Designing a minibinder against an unannotated Actinomycetes protein

The target is an unannotated protein from an Actinomycetes bacterium, or possibly one domain of it.

Target sequence: MMWDGQMSPDSKQAPTMTPMPTNSGPSTRFDLTELVAGSWQLRPWPTAHADLDDLLAERFAAADASTRALEREARLEGWARGHLLGFAVREITTGASIAEVSVIVSEEDLASIDLWVRPGVTAAADVTQAAEVVRRWAVGGLGLALA

Starting binder, the first template: RRRRSRRRRRRRRRRRRRFRRSGSPDDIYAQAFFWLIEGLLEPKLGRDLEAAKAIEKYIDHRFKLGMITEETREEAKEMVREAKEAIEEEKKQQ

Backbone model:
Amino acid sequence: MMWDGQMSPDSKQAPTMTPMPTNSGPSTRFDLTELVAGSWQLRPWPTAHADLDDLLAERFAAADASTRALEREARLEGWARGHLLGFAVREITTGASIAEVSVIVSEEDLASIDLWVRPGVTAAADVTQAAEVVRRWAVGGLGLALA
Amino acid sequence: RRRRSRRRRRRRRRRRRRFRRSGSPDDIYAQAFFWLIEGLLEPKLGRDLEAAKAIEKYIDHRFKLGMITEETREEAKEMVREAKEAIEEEKKQQ
């Protein structure tokens, strides 16, 4: 058991590209990364605009158009500024986006994970696996601390 | 005169102290929300009073959905008021 699911890291990482994640740097633009959690594909909102528009239409159906536009802007600006890192939770086999998982980041690089699931679709228990993968990625991949 | 610089500094420090107390999810949520509101109030989006009104409505929308606390709502509305005052000040100097 020398390898605990570890890939060969030497060829994957160039030492001069990103020497360390910065927790408080002014350029906290995180790379847009897709994640996989079992049968769920996790697509960052800047690469998933159609899914975003569909989700906002349902989640904020009671809001007027200007308010929904600001919810949309919040999610795109959140990635650009590094304070709200949201993902579509998409079922791999059907392509249906059924939930949103977000990493909420404070000034001190503390993170909290938020999950919203469309009403009346799959059981929320299966989707919590996606939130847990995002949680681990926020800690291990981005270097954030959990609240 | 020196009041402008100190008042801006005090507001930033007060906001940080109020919303850093425990590191709870509510505090983290509030800080991220203030960053969002600051971004929306940048000159491109908050340059006129209609944009500021839309952002005020957005703050109330988030509160009505239970996504922010009353304390966070009031502080975010104060940020919008400050931006409105800056817009009016800029108009008077032109």

All structures here are modelled, and every effect on binding is a computed judgment of the interface, not a measurement.

1. Q: What does R20N/Y29K/P43N do to the starting binder?

A: Predicted binding is stronger, and this variant becomes the template. In a binder loop, N20 gives up the arginine's salt bridge with target E108. In helix 2, K29 lies against target I104 as the tyrosine did, while N43 grazes target E73, E77 and R81. Binder K44 now meets target L70 and pairs with E73. Removing a helix proline may help it settle there, but no change is tested alone.

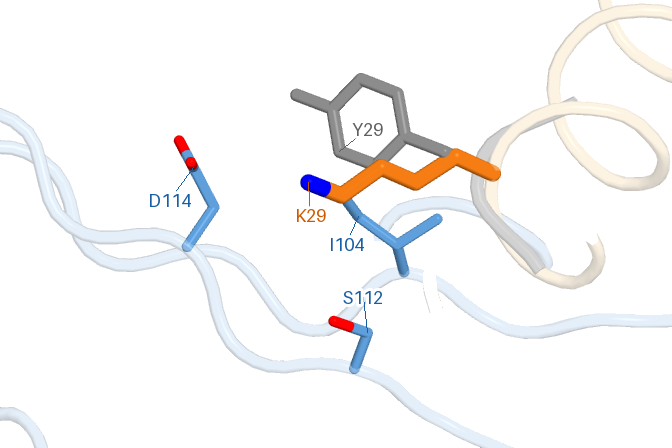
Y29K near target I104, S112 and D114, with the old side chain gray, the new one orange and target residues blue. Dashes in these pictures mark polar contacts in a single prediction; some don't hold up in repeat predictions, and the text doesn't count them.

2. Q: How does L40K/N43W/H61K fare?

A: It is strongly disfavored by the calculation, which finds no reliable placement for the binder. In the template, L40 rests against target L70 and E73, N43 only skims the surface, and H61 in helix 3 touches target F60, T67 and E71, hydrogen bonding to the last. Lysines may suit these partly nonpolar sites poorly, though the bulky tryptophan could also contribute.

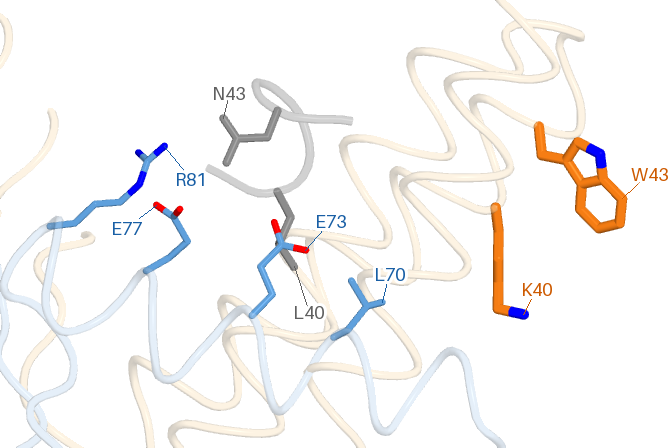
L40K/N43W laid onto the earlier design's pose, with target L70, E73, E77 and R81.

3. Q: What follows from K29R/Y58K?

A: Predicted binding is far weaker, and the model cannot settle on a bound position. The template's K29 touches target I104, while Y58 in helix 3 covers target L70 and E71 and hydrogen bonds to E71. Lysine could complement that glutamate's charge but lacks the ring's broad packing surface. This may matter, although the effect of R29 cannot be separated out.

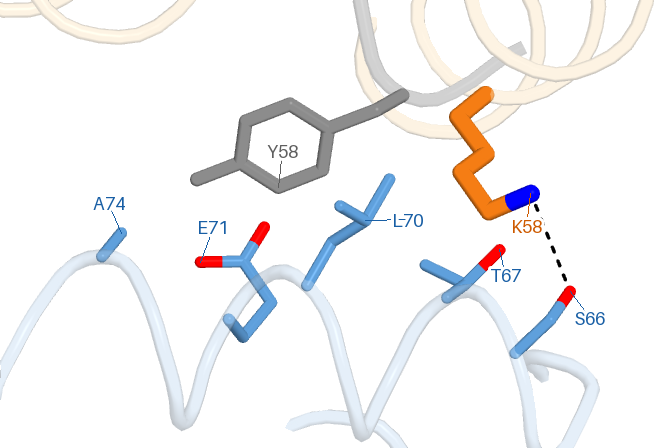
Y58K with target S66, T67, L70, E71 and A74.

4. Q: What is the effect of Q31H/W35I/H61K?

A: It is expected to reduce affinity sharply. In helix 2, H31 keeps the contact with target S106, and I35 retains target H83 but loses the tryptophan's reach to S106 and E107. K61 lies against target A63 and T67, giving up F60 and the hydrogen bond to E71. Binder L40 also leaves target L70. H61K recurs from variant 2, which suggests that the histidine matters.

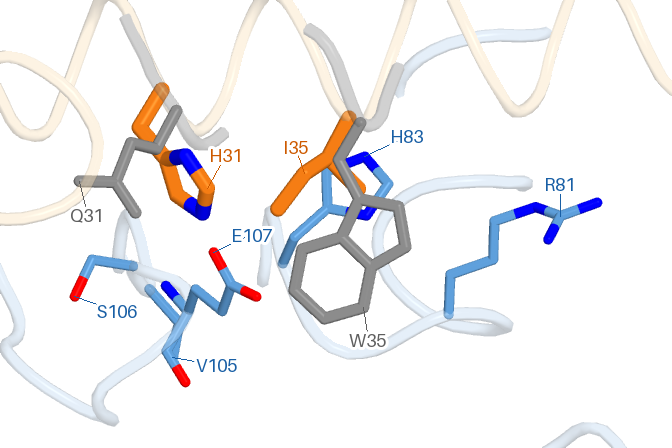
W35I/Q31H with target R81, H83, V105, S106 and E107.

5. Q: What happens with I28V/W35A, both in helix 2?

A: The calculation favors it, making it the new template, with the changes from variant 1 retained. V28 still sits among target I104, S106, L110 and A111, and trades A147 for S112. A35 touches only target H83, while binder N43 gains a hydrogen bond to target R81. Smaller side chains may let the helix seat better, though neither change can claim the credit alone.

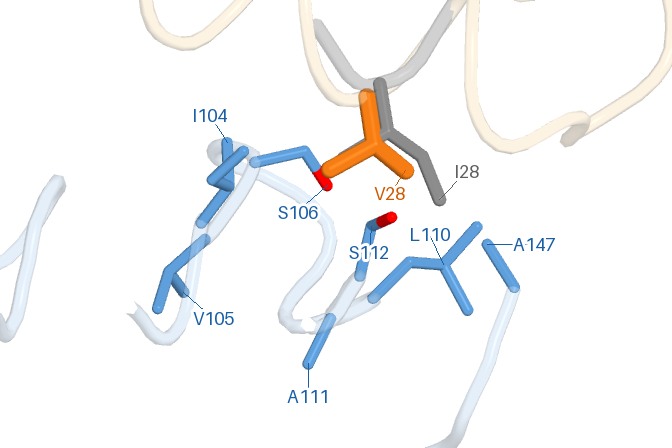
I28V with target I104, V105, S106, L110, A111, S112 and A147.

6. Q: How does K29Y/A35Y/N43G compare with this template?

A: Predicted binding is much weaker. Y29 adds target S112 to its contact with I104, and Y35 reaches target E107 as well as H83. G43, however, cannot keep the hydrogen bond to target R81. Binder P25, V28 and K44 lose their contacts with target A147, A111 and L70, respectively. The rings may displace helix 2, or the flexible glycine may destabilize it.

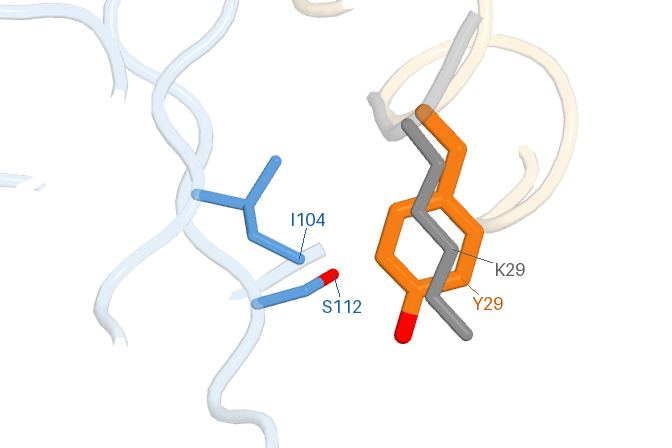
K29Y with target I104 and S112.

7. Q: What comes of L36T/T69S?

A: Expected affinity is about the same, and the template stays. L36 in helix 2 lies against target A74 and H83, whereas T36 keeps A74 and hydrogen bonds to H83. Loop position 69 has no lasting target contact with either residue, and binder N20 gains a hydrogen bond to target E108. The new polar contacts may merely offset the leucine's lost packing.

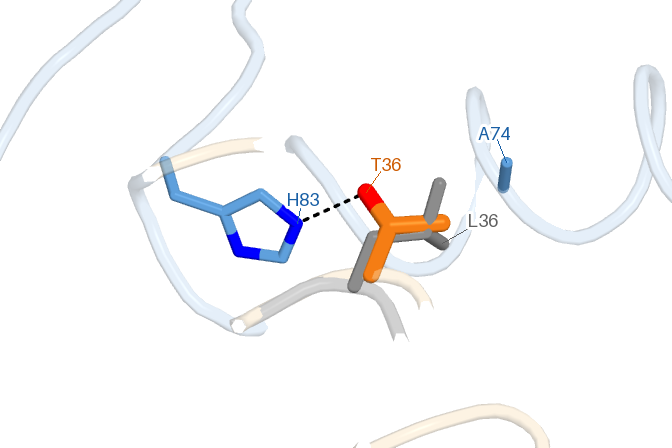
L36T with target A74 and H83.

8. Q: Where does L40H/F63L leave the design?

A: The calculation disfavors it. H40 keeps the leucine's target partners, L70 and E73, adds A74, and hydrogen bonds to E73 and the L70 backbone. Position 63 in helix 3 stays off the target. Binder N43 gains a hydrogen bond to target E73, but K44 leaves target L70, H61 leaves F60, and Y58 loses its bond to E71. The polar ring may disturb its neighbors, or F63L may alter the binder's own packing.

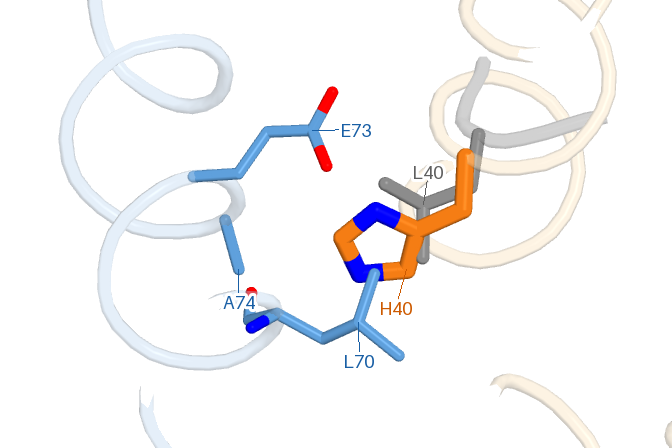
L40H with target L70, E73 and A74.

9. Q: What does P25A/K92A do?

A: Predicted binding is essentially unchanged, so neither change is kept. P25, early in helix 2, rests on target A147, while A25 only brushes S112 and A147. Position 92 in helix 4 makes no lasting target contact either way. The proline's contact appears dispensable.

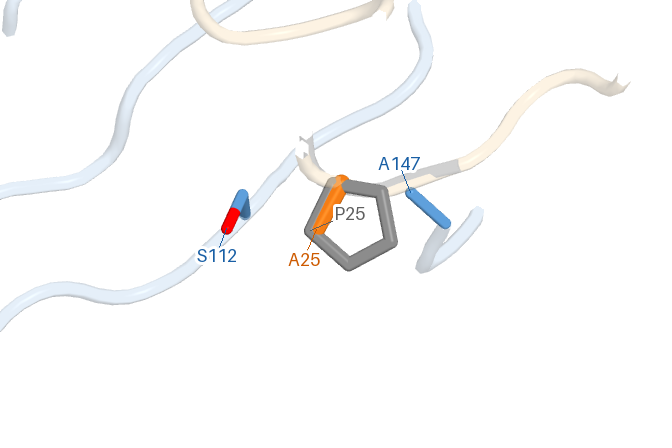
P25A with target S112 and A147.

10. Q: How does the calculation treat L36E/K57R?

A: It finds little difference, and the template stands. E36 lies against target A74 and H83 as the leucine did, so this site seems to tolerate a charge. R57 in helix 3 preserves the salt bridge with target D64 and adds a hydrogen bond to S66. Possibly offsetting that, binder R16 loses its pairing with target E108, and Y58 its hydrogen bond to E71.

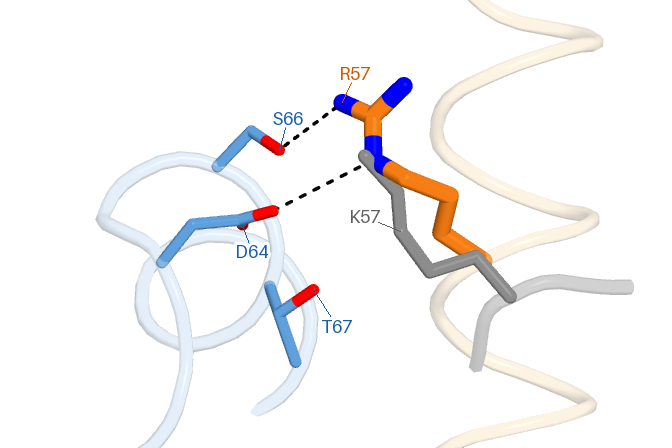
K57R with target D64, S66 and T67.

11. Q: What results from P25A/K29T/E42Q?

A: Affinity is predicted to hold about level, and the template is retained. A25 again only skims target S112 and A147, and the shorter T29 hardly reaches target I104. Neutral Q42 in helix 2 gives up the salt bridge with target R81, and binder N43 loses its hydrogen bond there too. These polar links to R81 therefore seem not to be essential.

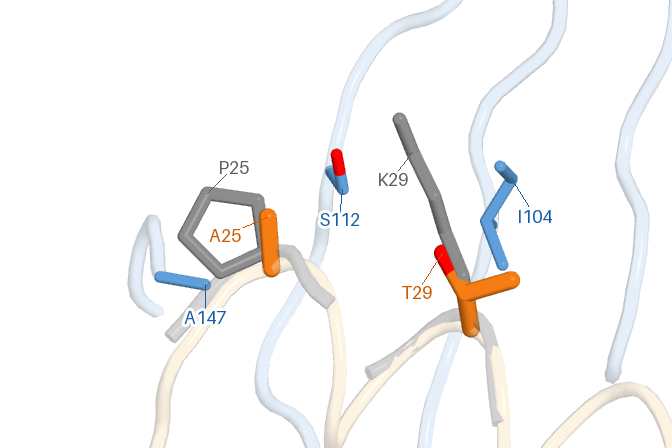
P25A/K29T with target I104, S112 and A147.

12. Q: What about V28L/N43G/H61Y?

A: A large drop in affinity is expected. L28 keeps target S106 and L110 but loses I104, A111 and S112, suggesting that leucine fits this strand surface less well than valine. G43 leaves target R81. Y61 covers target F60, A63 and T67 without the histidine's hydrogen bond to E71. Binder I55 gains target L70, but P25, Q31 and K44 lose contacts. Any of the changes could be responsible.

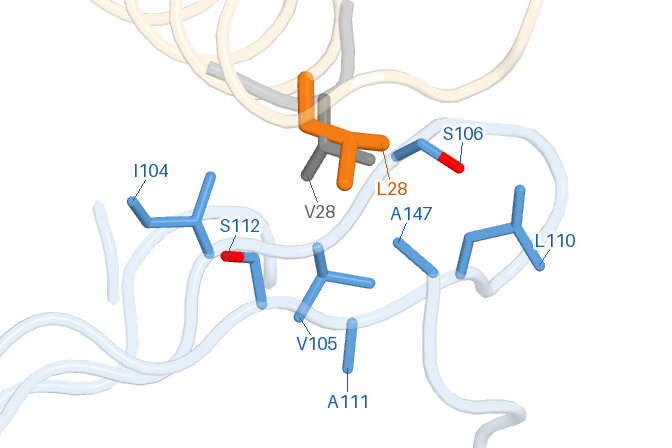
V28L with target I104, V105, S106, L110, A111, S112 and A147.

13. Q: How does K29R/R62P/L65M turn out?

A: Predicted binding is weaker. R29 and M65 keep their predecessors' contacts with target I104 and F60, respectively. P62 removes a like charge near target R75, but also the salt bridge with E71, and proline may distort helix 3. Binder R16, V28 and N43 lose their links to target E108, A111 and R81, though N20 gains a hydrogen bond to E108.

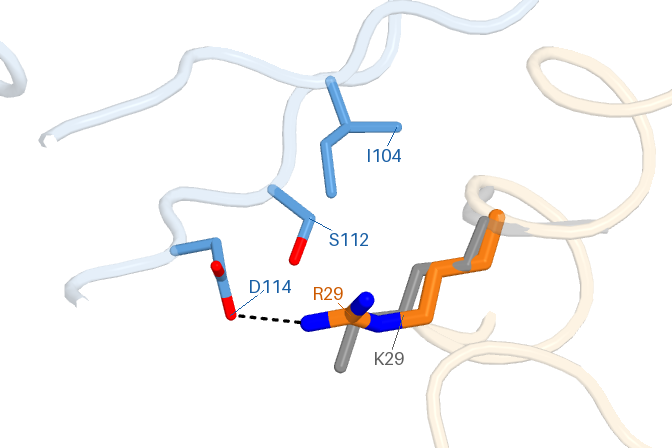
K29R with target I104, S112 and D114.

14. Q: What is the outcome of L36T/K44F?

A: The calculation rates it about even with the template, which remains in place. T36 again hydrogen bonds to target H83. F44 in helix 2 lies against target L70 and E73, replacing the lysine's salt bridge with ring packing. Binder L40 loses target E73, and N43 its bond to R81. Position 44 may need reach more than charge.

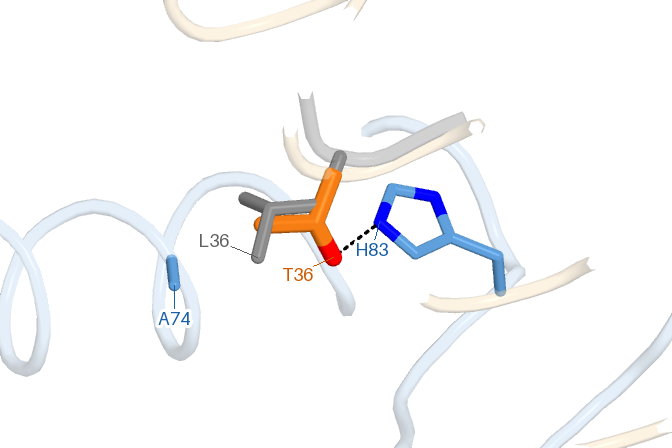
L36T with target A74 and H83.

15. Q: How does P25T/N43I/K44V perform?

A: It is expected to reduce affinity. T25 only grazes target S112 and A147, and I43 trades the hydrogen bond to target R81 for packing against E77. V44 loses both target L70 and E73. Since variants 9, 11 and 14 tolerate looser contacts at 25 or 43, the short valine is a plausible cause. These β-branched residues also tend to favor helices poorly.

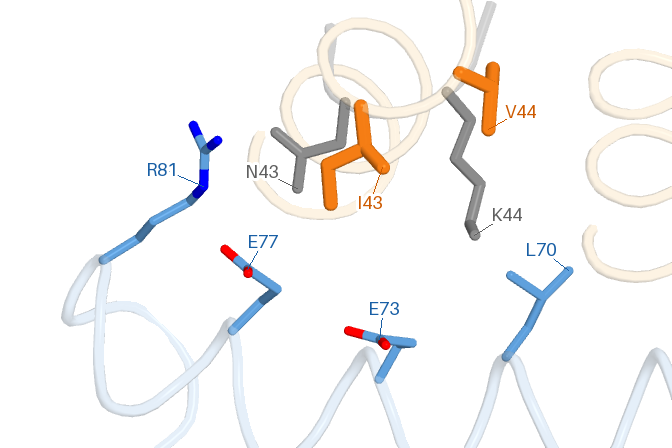
N43I/K44V with target L70, E73, E77 and R81.

16. Q: What does N20Q/R47K/M67I bring?

A: Predicted binding hardly moves, and the changes are not adopted. The longer Q20 rests against target E108, which asparagine only brushed. Position 47 in helix 2 stays clear of the target, while I67 in a loop loses the methionine's contact with target F60. These loop contacts may be minor, or their effects may cancel.

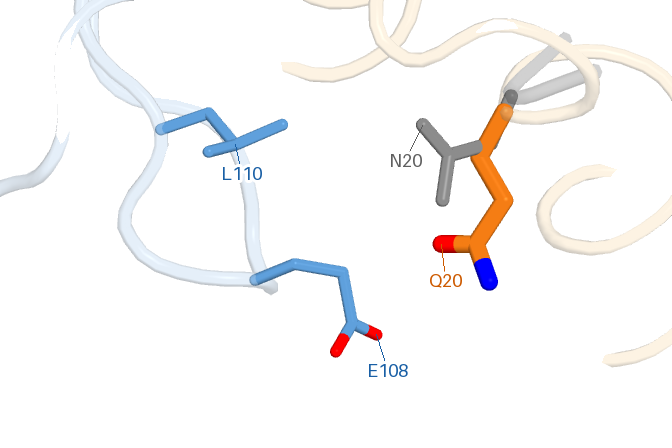
N20Q with target E108 and L110.

17. Q: What happens with A35L/K57E?

A: Expected affinity is similar, so the template is unchanged. L35 keeps target H83 and extends to E107. E57 replaces the salt bridge with target D64 by a pairing of like charges, which would ordinarily repel. The contacts do not settle whether this site matters little or L35 compensates.

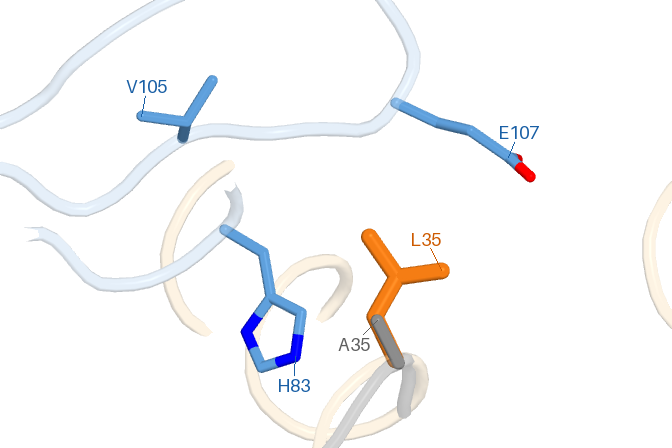
A35L with target H83, V105 and E107.

The best design overall is variant 5, which carries R20N/I28V/Y29K/W35A/P43N. Its interface is modelled with confidence, and its predicted binding is stronger than the starting binder's.

Final sequence: RRRRSRRRRRRRRRRRRRFNRSGSPDDVKAQAFFALIEGLLENKLGRDLEAAKAIEKYIDHRFKLGMITEETREEAKEMVREAKEAIEEEKKQQ

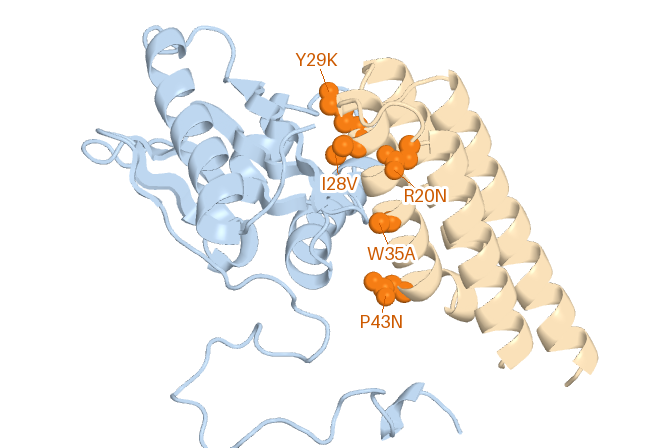
The final complex, with the target pale blue, the binder pale orange and side chains that differ from the start as orange spheres.

The predictions favor a binder whose helices 2 and 3 carry the interface, though each preference is inferred from combined changes. In helix 2, they favor compact, nonpolar V28 against target I104, S106 and L110, with K29 beside I104 and a small residue at 35 facing H83, where leucine is also tolerated. Around target L70 and E73, they favor leucine at 40 and a far-reaching side chain, lysine or phenylalanine, at 44. Asparagine suits 43, near target R81.

In helix 3, the predictions favor keeping Y58 and H61, whose rings pack against target L70 and F60, respectively, while hydrogen bonding to E71, and R62, which pairs with that glutamate. Binder positions 25, 36 and 57 appear more permissive.

The changes to avoid are those seen only in disfavored variants, notably leucine at 28, arginine at 29, lysine or histidine at 40, glycine at 43, valine at 44, proline at 62 and replacements of Y58 or H61. Added hydrogen bonds do not by themselves improve predicted binding to this target.